Student: The target is a fly SKP1 component POZ domain-containing protein, possibly just one domain of it. The site is mostly helical, with some loops.

Target sequence: MHIIKLQTSDGEIIETDIQIAKCSGIIKTMLEDCGMEDDENVILSMVNSTILKKTLEWAEYHKADAQPPKDDESKEKRTDYINPWDANFIDVDEDTVFQLIAAANALDINGLFELSCKRAAILISGKTREEIRNMSSLINH

Starting minibinder, 67 residues: PRRRLRRRYERRQIDRFRRLRDVLLEYGGDENPDIARELMEAIVRYLIESGTLSPEEARALEAAIRR

The predicted pose of the binder on its target:
């Protein structure tokens, strides 16, 4: 097991297995393509410790996923279908959902990004256009 | 190498948002296609306000998605 250290926006250092961290496209590229030393702290100024821990929880569960995504099969999959583990994982408040969207985008984690966005689509299904338009301002208070 | 990393990240981000737009259009489809667009815009605005996307990057992303 190879441990790397991730430094969050709130200054916490979180240790994780390097294979879990490589679920992030940005971290994977830093380690594999840019020659980043494994004893260096990876600075993740875009994500706080609470959200990073939740992100790594998703990454740990999904690190062994072998099924490729299939865009043409999305018509057979309902947009509201989410497997039981993912459903429990993303059953969080709206603020946390948007923080996960931001973290997944910044860290280049496509699966988490898609899951979080599907949850957001479910959460907006009863909202007016004005309510949807104003969501980001309410979250950022 | 930093220019290469930035270009790869930007390309992957564009592809990620194009895929998301396709998924949301299938979800909201026939009854209210504007909901998918409004959600995409709310997400981009949240990313700007949280500091994870610059306004310049957001404009480039939105232009690329329209294509």
């Amino acid at each position: 097991m190879h441990i790397i250290k991730l430094q969050t926006s709130d200054g916490e250092i979180i240790e994780t297995d390097i294979q879990i961290a490589k679920c992030s496209g940005i971290i994977k590229t830093m380690l594999e393509d840019c020659g980043m030393e494994d004893d260096e702290n990876v600075i993740l100024s875009m994500v706080n410790s609470t959200i990073l821990k939740k992100t790594l929880e998703w990454a740990e569960y999904h690190k062994a996923d072998a099924q490729p995504p299939k865009d043409d099969e999305s018509k057979e999959k309902r947009t509201d279908y989410i497997n039981p583990w993912d459903a429990n994982f993303i059953d969080v408040d709206e603020d946390t959902v948007f923080q996960l969207i931001a973290a997944a985008n910044a860290l280049d984690i496509n699966g988490l990004f898609e899951l979080s966005c599907k949850r957001a689509a479910i959460l907006i299904s009863g909202k007016t256009r004005e309510e949807i338009r104003n969501m980001s301002s309410l979250i950022n208070h | 190498p930093r220019r290469r990393l930035r270009r790869r990240y930007e390309r992957r981000q564009i592809d990620r948002f194009r895929r998301l737009r396709d998924v949301l259009l299938e979800y909201g489809g026939d009854e209210n296609p504007d909901i998918a667009r409004e959600l995409m815009e709310a997400i981009v605005r949240y990313l700007i306000e949280s500091g994870t996307l610059s306004p310049e990057e957001a404009r480039a992303l939105e232009a690329a998605i329209r294509r």

Tutor: Two binder helices meet that site. All the structures and outcomes here come from models and have not been checked by experiment. Each step mutates the baseline, the best binder so far.

Student: The first is E49Y, in helix 2. Glu49 only grazes the target's Ser136 and Ser137.

Tutor: Predicted affinity is about the same, so the baseline stays. Tyr49 rests against target His141, apparently a contact of little value.

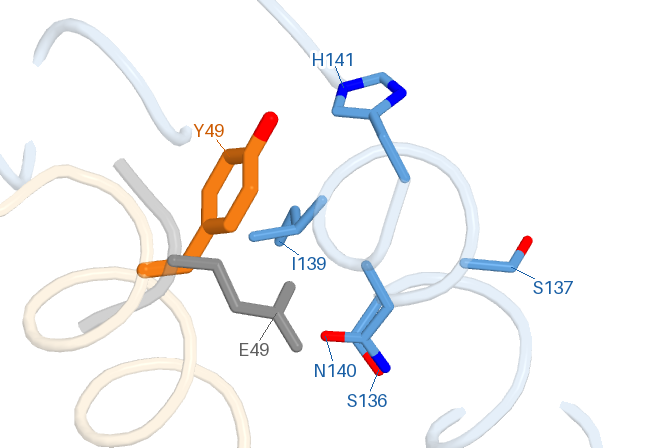
E49Y near Ser136, Ser137 and His141, with the old side chain gray, the new one orange and target residues blue. These views use one predicted model apiece and draw its polar contacts as dashes; the text goes by what most predictions agree on, which may be fewer bonds.

Student: What about Q13T, in helix 1? Gln13 touches and hydrogen-bonds to target Asn105.

Tutor: It is inferior by the score. Thr13 keeps both interactions, but the pose shifts and binder Arg8 loses target Thr29 and Asp33. Perhaps the shorter side chain reaches Asn105 only by repositioning the binder.

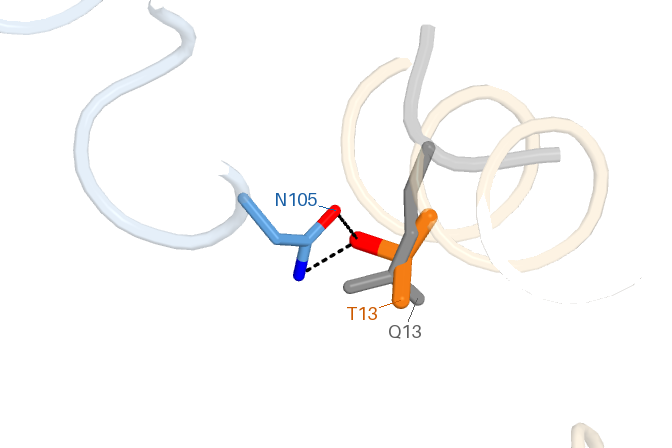
Q13T beside target Asn105.

Student: And R12Q? Arg12 lies against target Asp108, forming a salt bridge.

Tutor: The predicted effect is negative. Neutral Gln12 hardly reaches Asp108, and Arg8 again loses its partners. The missing charge pair is the likely cause.

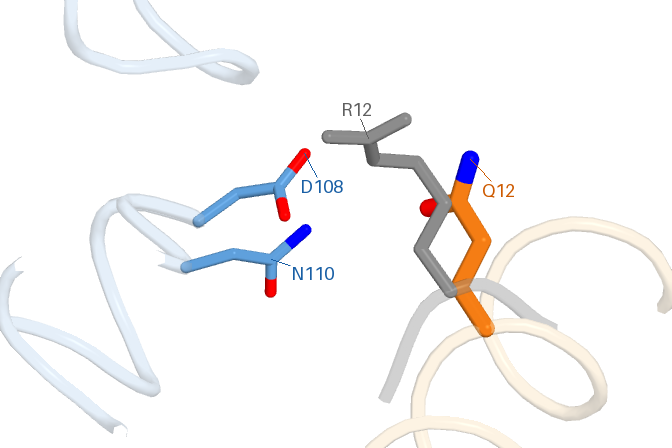
R12Q with target Asp108 and Asn110.

Student: A42T alters a helix 2 alanine that just brushes target Phe98, Ile132 and Ser136.

Tutor: The predicted effect is neutral, and the baseline stands. Thr42 hydrogen-bonds to the Ile132 backbone and touches Ser136, but losses elsewhere may cancel those gains.

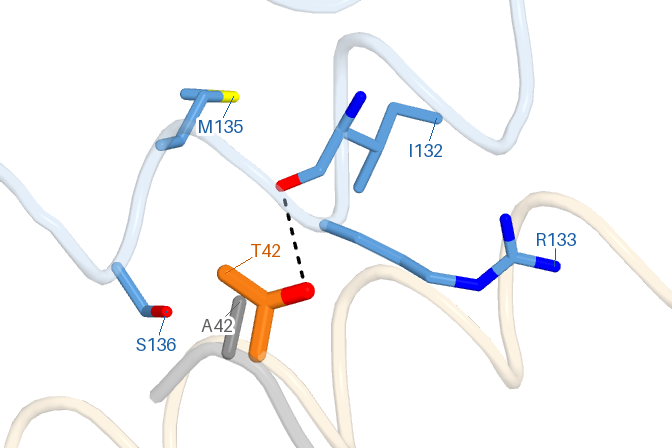
A42T near target Ile132 and Ser136.

Student: How does L20M fare? Leu20, in helix 1, sits against target Phe113 and Cys117.

Tutor: Predicted affinity is higher, and it joins the baseline. Met20 keeps both partners, while binder Val23 gains target Glu114. Flexible, unbranched methionine may fit this nonpolar patch more comfortably.

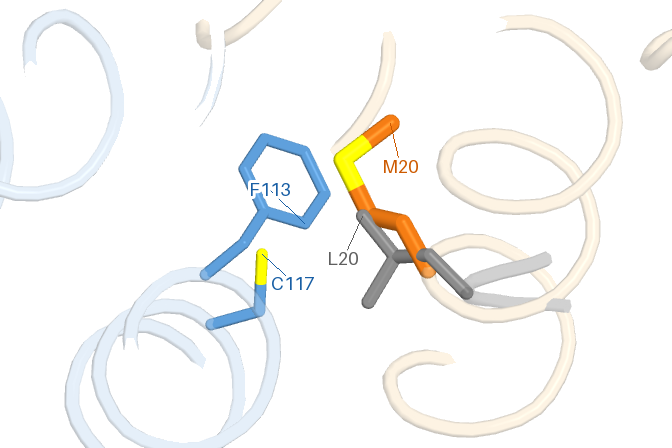
L20M against target Phe113 and Cys117.

Student: I43M replaces a helix 2 isoleucine touching target Phe98 and Ile101.

Tutor: That is expected to hurt. Met43 has the same partners, though binder Leu39 loses target Ala121. The contacts give no clear explanation; isoleucine's stiffer, branched shape may suit this spot.

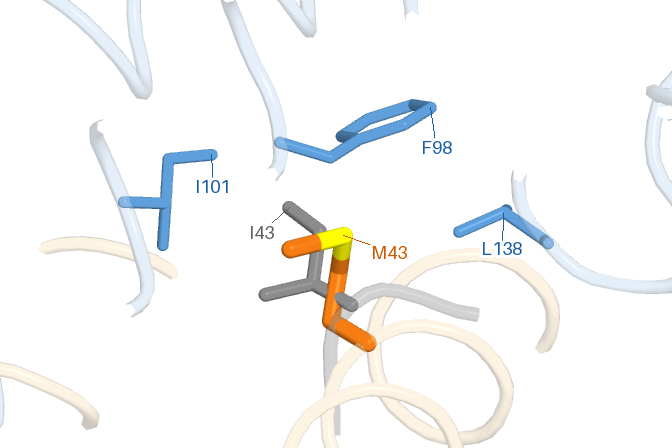
I43M with target Phe98 and Ile101.

Student: Then L39F? Leu39, on the same helix, contacts target Ala120, Ala121, Ile124 and Ile132.

Tutor: It is superior by the score and is carried forward with L20M. Phe39 keeps all but Ile132, and binder Met40 now meets target Phe113. The small alanines plausibly leave room for a ring to fill.

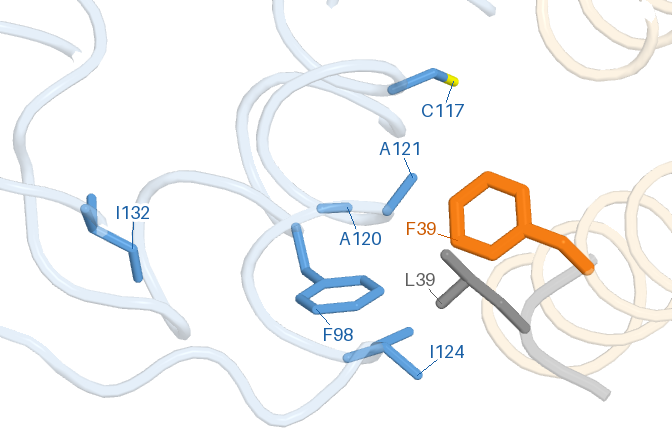
L39F near target Ala120, Ala121, Ile124 and Ile132.

Student: R4A changes an arginine with no lasting target contact.

Tutor: Predicted affinity is essentially unchanged, as is the baseline. Ala4 has no steady partner either, so the position probably matters little.

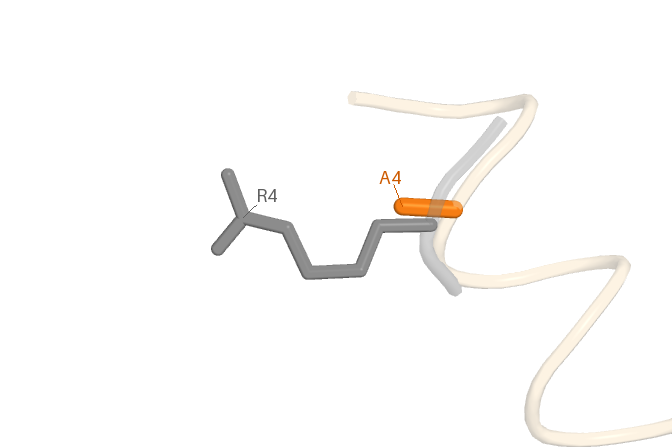
R4A, with the old binder laid onto the new pose and no target residue close enough to draw.

Student: What does Q13N do? Gln13 still hydrogen-bonds to target Asn105.

Tutor: The predicted effect is strongly negative. Asn13 scarcely touches Asn105, and binder Tyr9 loses its hydrogen bonds to the target backbone. The same amide, one carbon shorter, seems unable to span the gap.

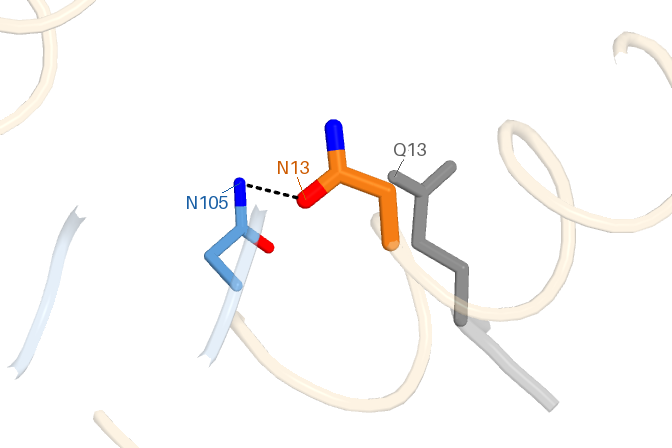
Q13N beside target Asn105.

Student: And Y9N? Tyr9 leans on target Ile26 and Asp108 and hydrogen-bonds to the backbone of Asn105 and Ala106.

Tutor: Predicted affinity is lower. Asn9 retains only Ile26. Although polar, it is probably too short to reach those backbone groups.

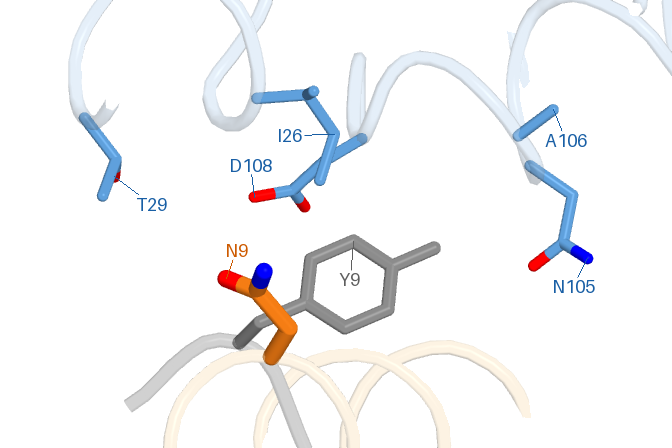
Y9N among target Ile26, Asn105, Ala106 and Asp108.

Student: R19D reverses the charge of an arginine salt-bridged to target Glu114.

Tutor: It is far inferior by the score. Asp19 finds no steady partner. Besides losing the bridge, it presumably suffers repulsion from Glu114.

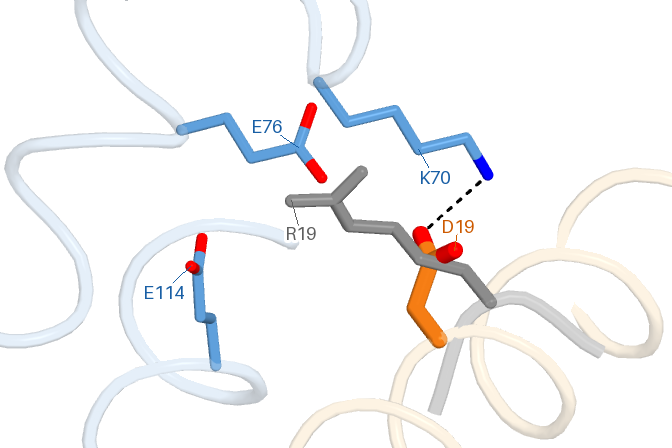
R19D with target Lys70, Glu76 and Glu114.

Student: R16K keeps the charge. Arg16 hydrogen-bonds to target Asn105 and Asn110, forms a salt bridge with Asp108, and lies against Asn110 and Phe113.

Tutor: Predicted affinity is much lower. Lys16 keeps just a hydrogen bond to Asn105 and contact with Phe113. Arginine's broad, flat guanidinium group can serve several partners at once, which lysine's single amine apparently cannot match.

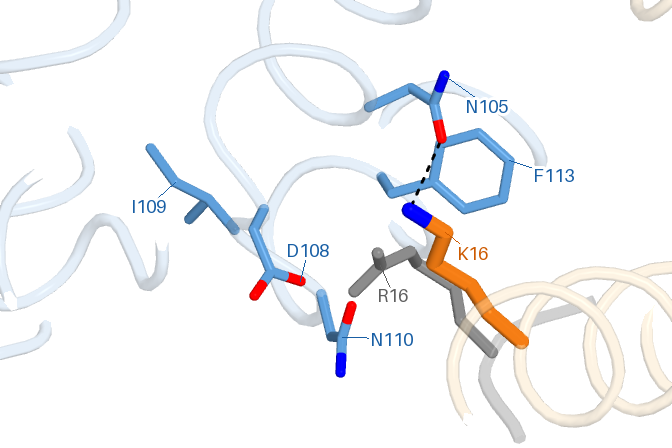
R16K among target Asn105, Asp108, Asn110 and Phe113.

Student: What about M20Q? Met20 now touches target Phe113, Glu114, Cys117 and Lys118.

Tutor: The mutation is expected to hurt. Gln20 holds only Phe113 and Cys117. Glutamine is about as long as methionine, but its polar amide likely suits that nonpolar surface poorly.

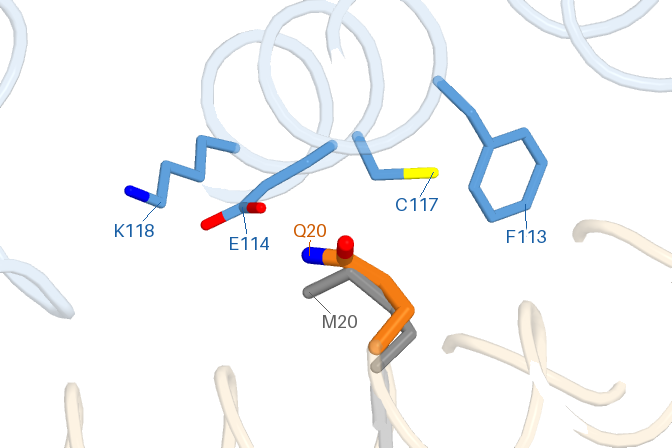
M20Q with target Phe113, Glu114, Cys117 and Lys118.

Student: R12Y puts a ring where Arg12 pairs with target Asp108.

Tutor: The predicted effect is large and negative. Tyr12 makes only glancing contact with Asp108, suggesting that bulk and a hydroxyl cannot replace a positive charge.

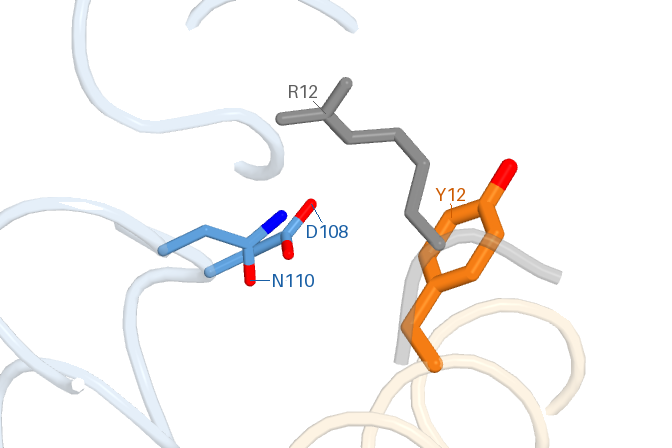
R12Y with target Asp108 and Asn110.

Student: Q13R lengthens the side chain that hydrogen-bonds to target Asn105. What happens?

Tutor: It is expected to hurt badly. Arg13 barely meets Asn105, and Tyr9 again loses its backbone bonds. With shorter and longer replacements both falling behind, glutamine's particular reach and amide appear to matter.

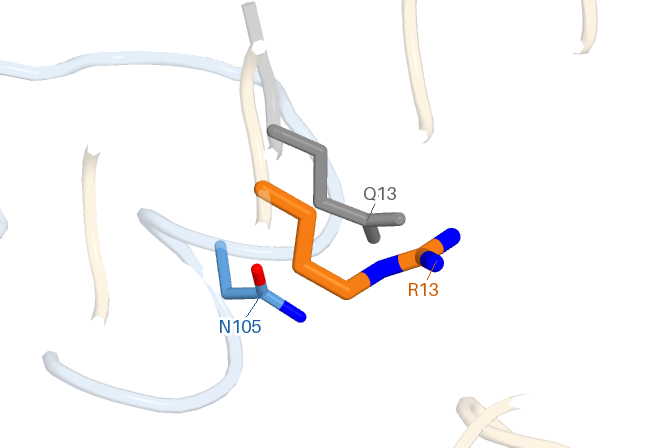
Q13R beside target Asn105.

Student: Y9F removes the hydroxyl from Tyr9, which contacts target Ile26 and Asp108 and bonds to the Asn105 and Ala106 backbone.

Tutor: The design is inferior by the score. Phe9 preserves the packing but neither hydrogen bond. Taken with Y9N, this suggests the position needs a polar group held out at a ring's length.

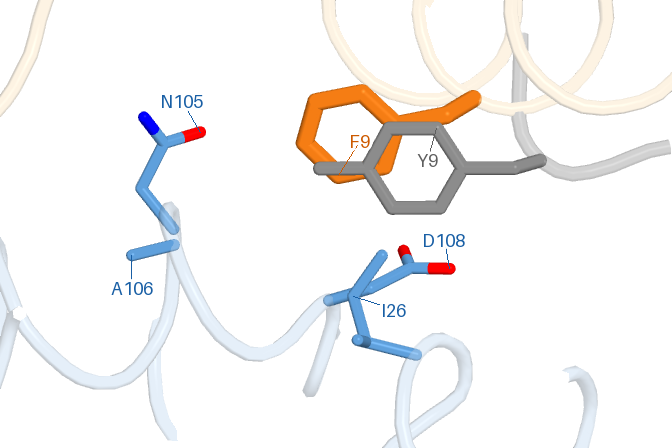
Y9F among target Ile26, Asn105, Ala106 and Asp108.

Student: How does R12Q do on the baseline carrying L20M/L39F? Arg12 still has its salt bridge to target Asp108.

Tutor: Predicted affinity is far lower. Gln12 only skims Asp108, while binder Leu5 and Arg8 lose target Asp33. The bridge may help anchor this whole end of helix 1.

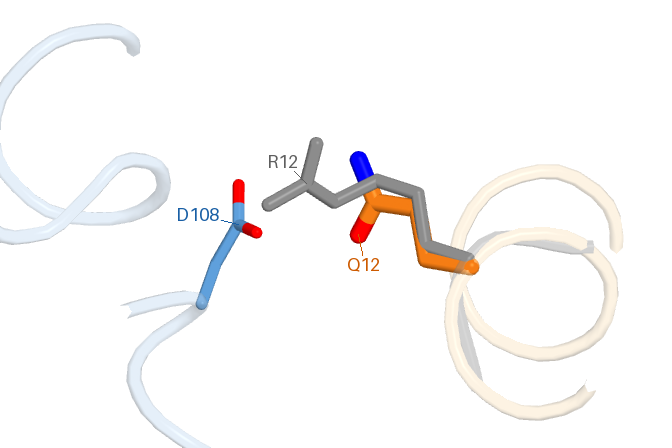
R12Q near target Asp108, with the old binder laid onto the new pose.

Student: L24F enlarges a helix 1 leucine that only grazes target Ala121.

Tutor: Its predicted effect is negative. Phe24 gains contact with target Cys117 and Ala121, but binder Met40 loses Phe113 and Tyr9 loses its bond to Ala106. The ring may crowd an already filled region.

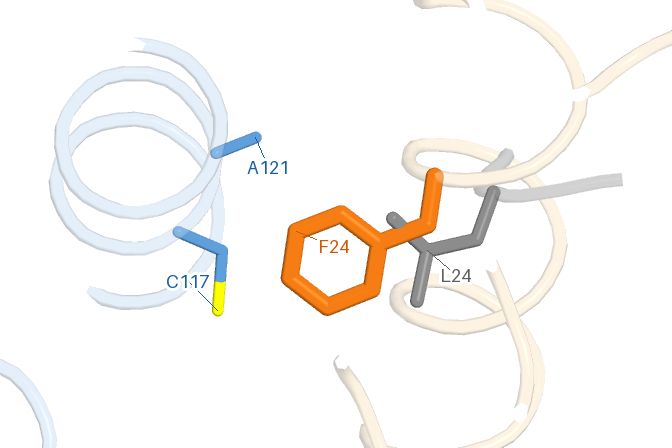
L24F against target Cys117 and Ala121.

Student: And Y46V? The binder's Tyr46, in helix 2, rests on target Phe98.

Tutor: Predicted affinity is lower. Val46 loses Phe98 and merely brushes target Met135, probably because it is too small to replace the aromatic packing.

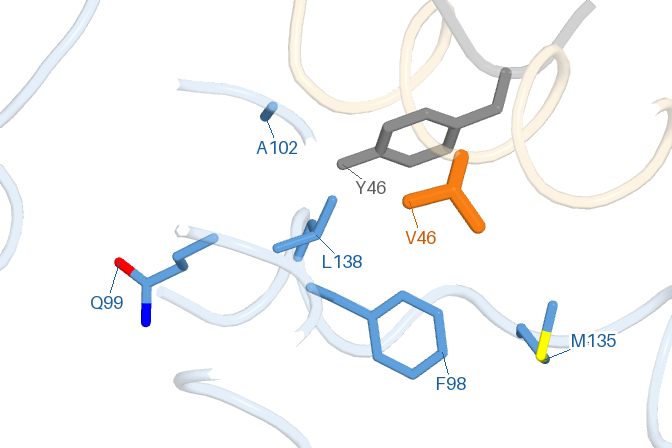
Y46V near target Phe98 and Met135.

Student: Which design comes out best overall?

Tutor: The one carrying L20M/L39F. It is far superior to the start by the score, with a confidently predicted interface.

Final sequence: PRRRLRRRYERRQIDRFRRMRDVLLEYGGDENPDIAREFMEAIVRYLIESGTLSPEEARALEAAIRR

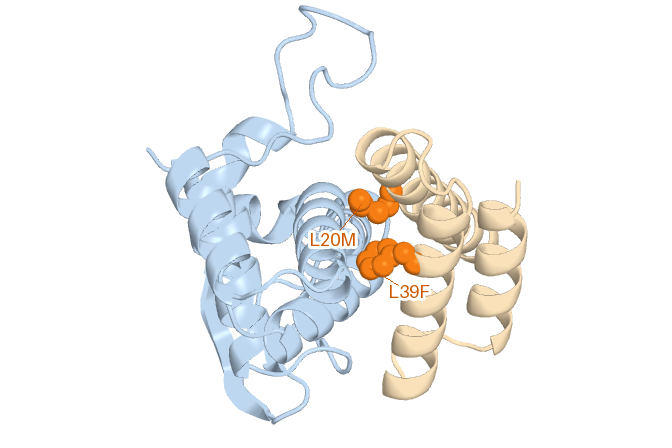
The final complex, with the target pale blue, the binder pale orange and side chains that differ from the start as orange spheres.

Student: So what does this target want from a binder?

Tutor: The predictions favor a precise polar network along helix 1. Binder Arg12 and Arg16 pair with target Asp108, and Arg19 with Glu114. Gln13 and Arg16 hydrogen-bond to Asn105, while Tyr9 reaches the backbone of Asn105 and Ala106.

Beside that network, they favor well-fitted hydrophobic side chains: flexible Met20 on target Phe113 and Cys117, aromatic Phe39 over Ala120, Ala121 and Ile124, branched Ile43 on Phe98 and Ile101, and Tyr46 on Phe98. Binder positions 4, 42 and 49 tolerate the mutations tried.

They argue against removing the positive charge at 12 or reversing it at 19, using lysine at 16, resizing Gln13 and dropping Tyr9's hydroxyl. They also disfavor a polar amide at 20, methionine at 43, a ring at 24 and a small side chain at 46.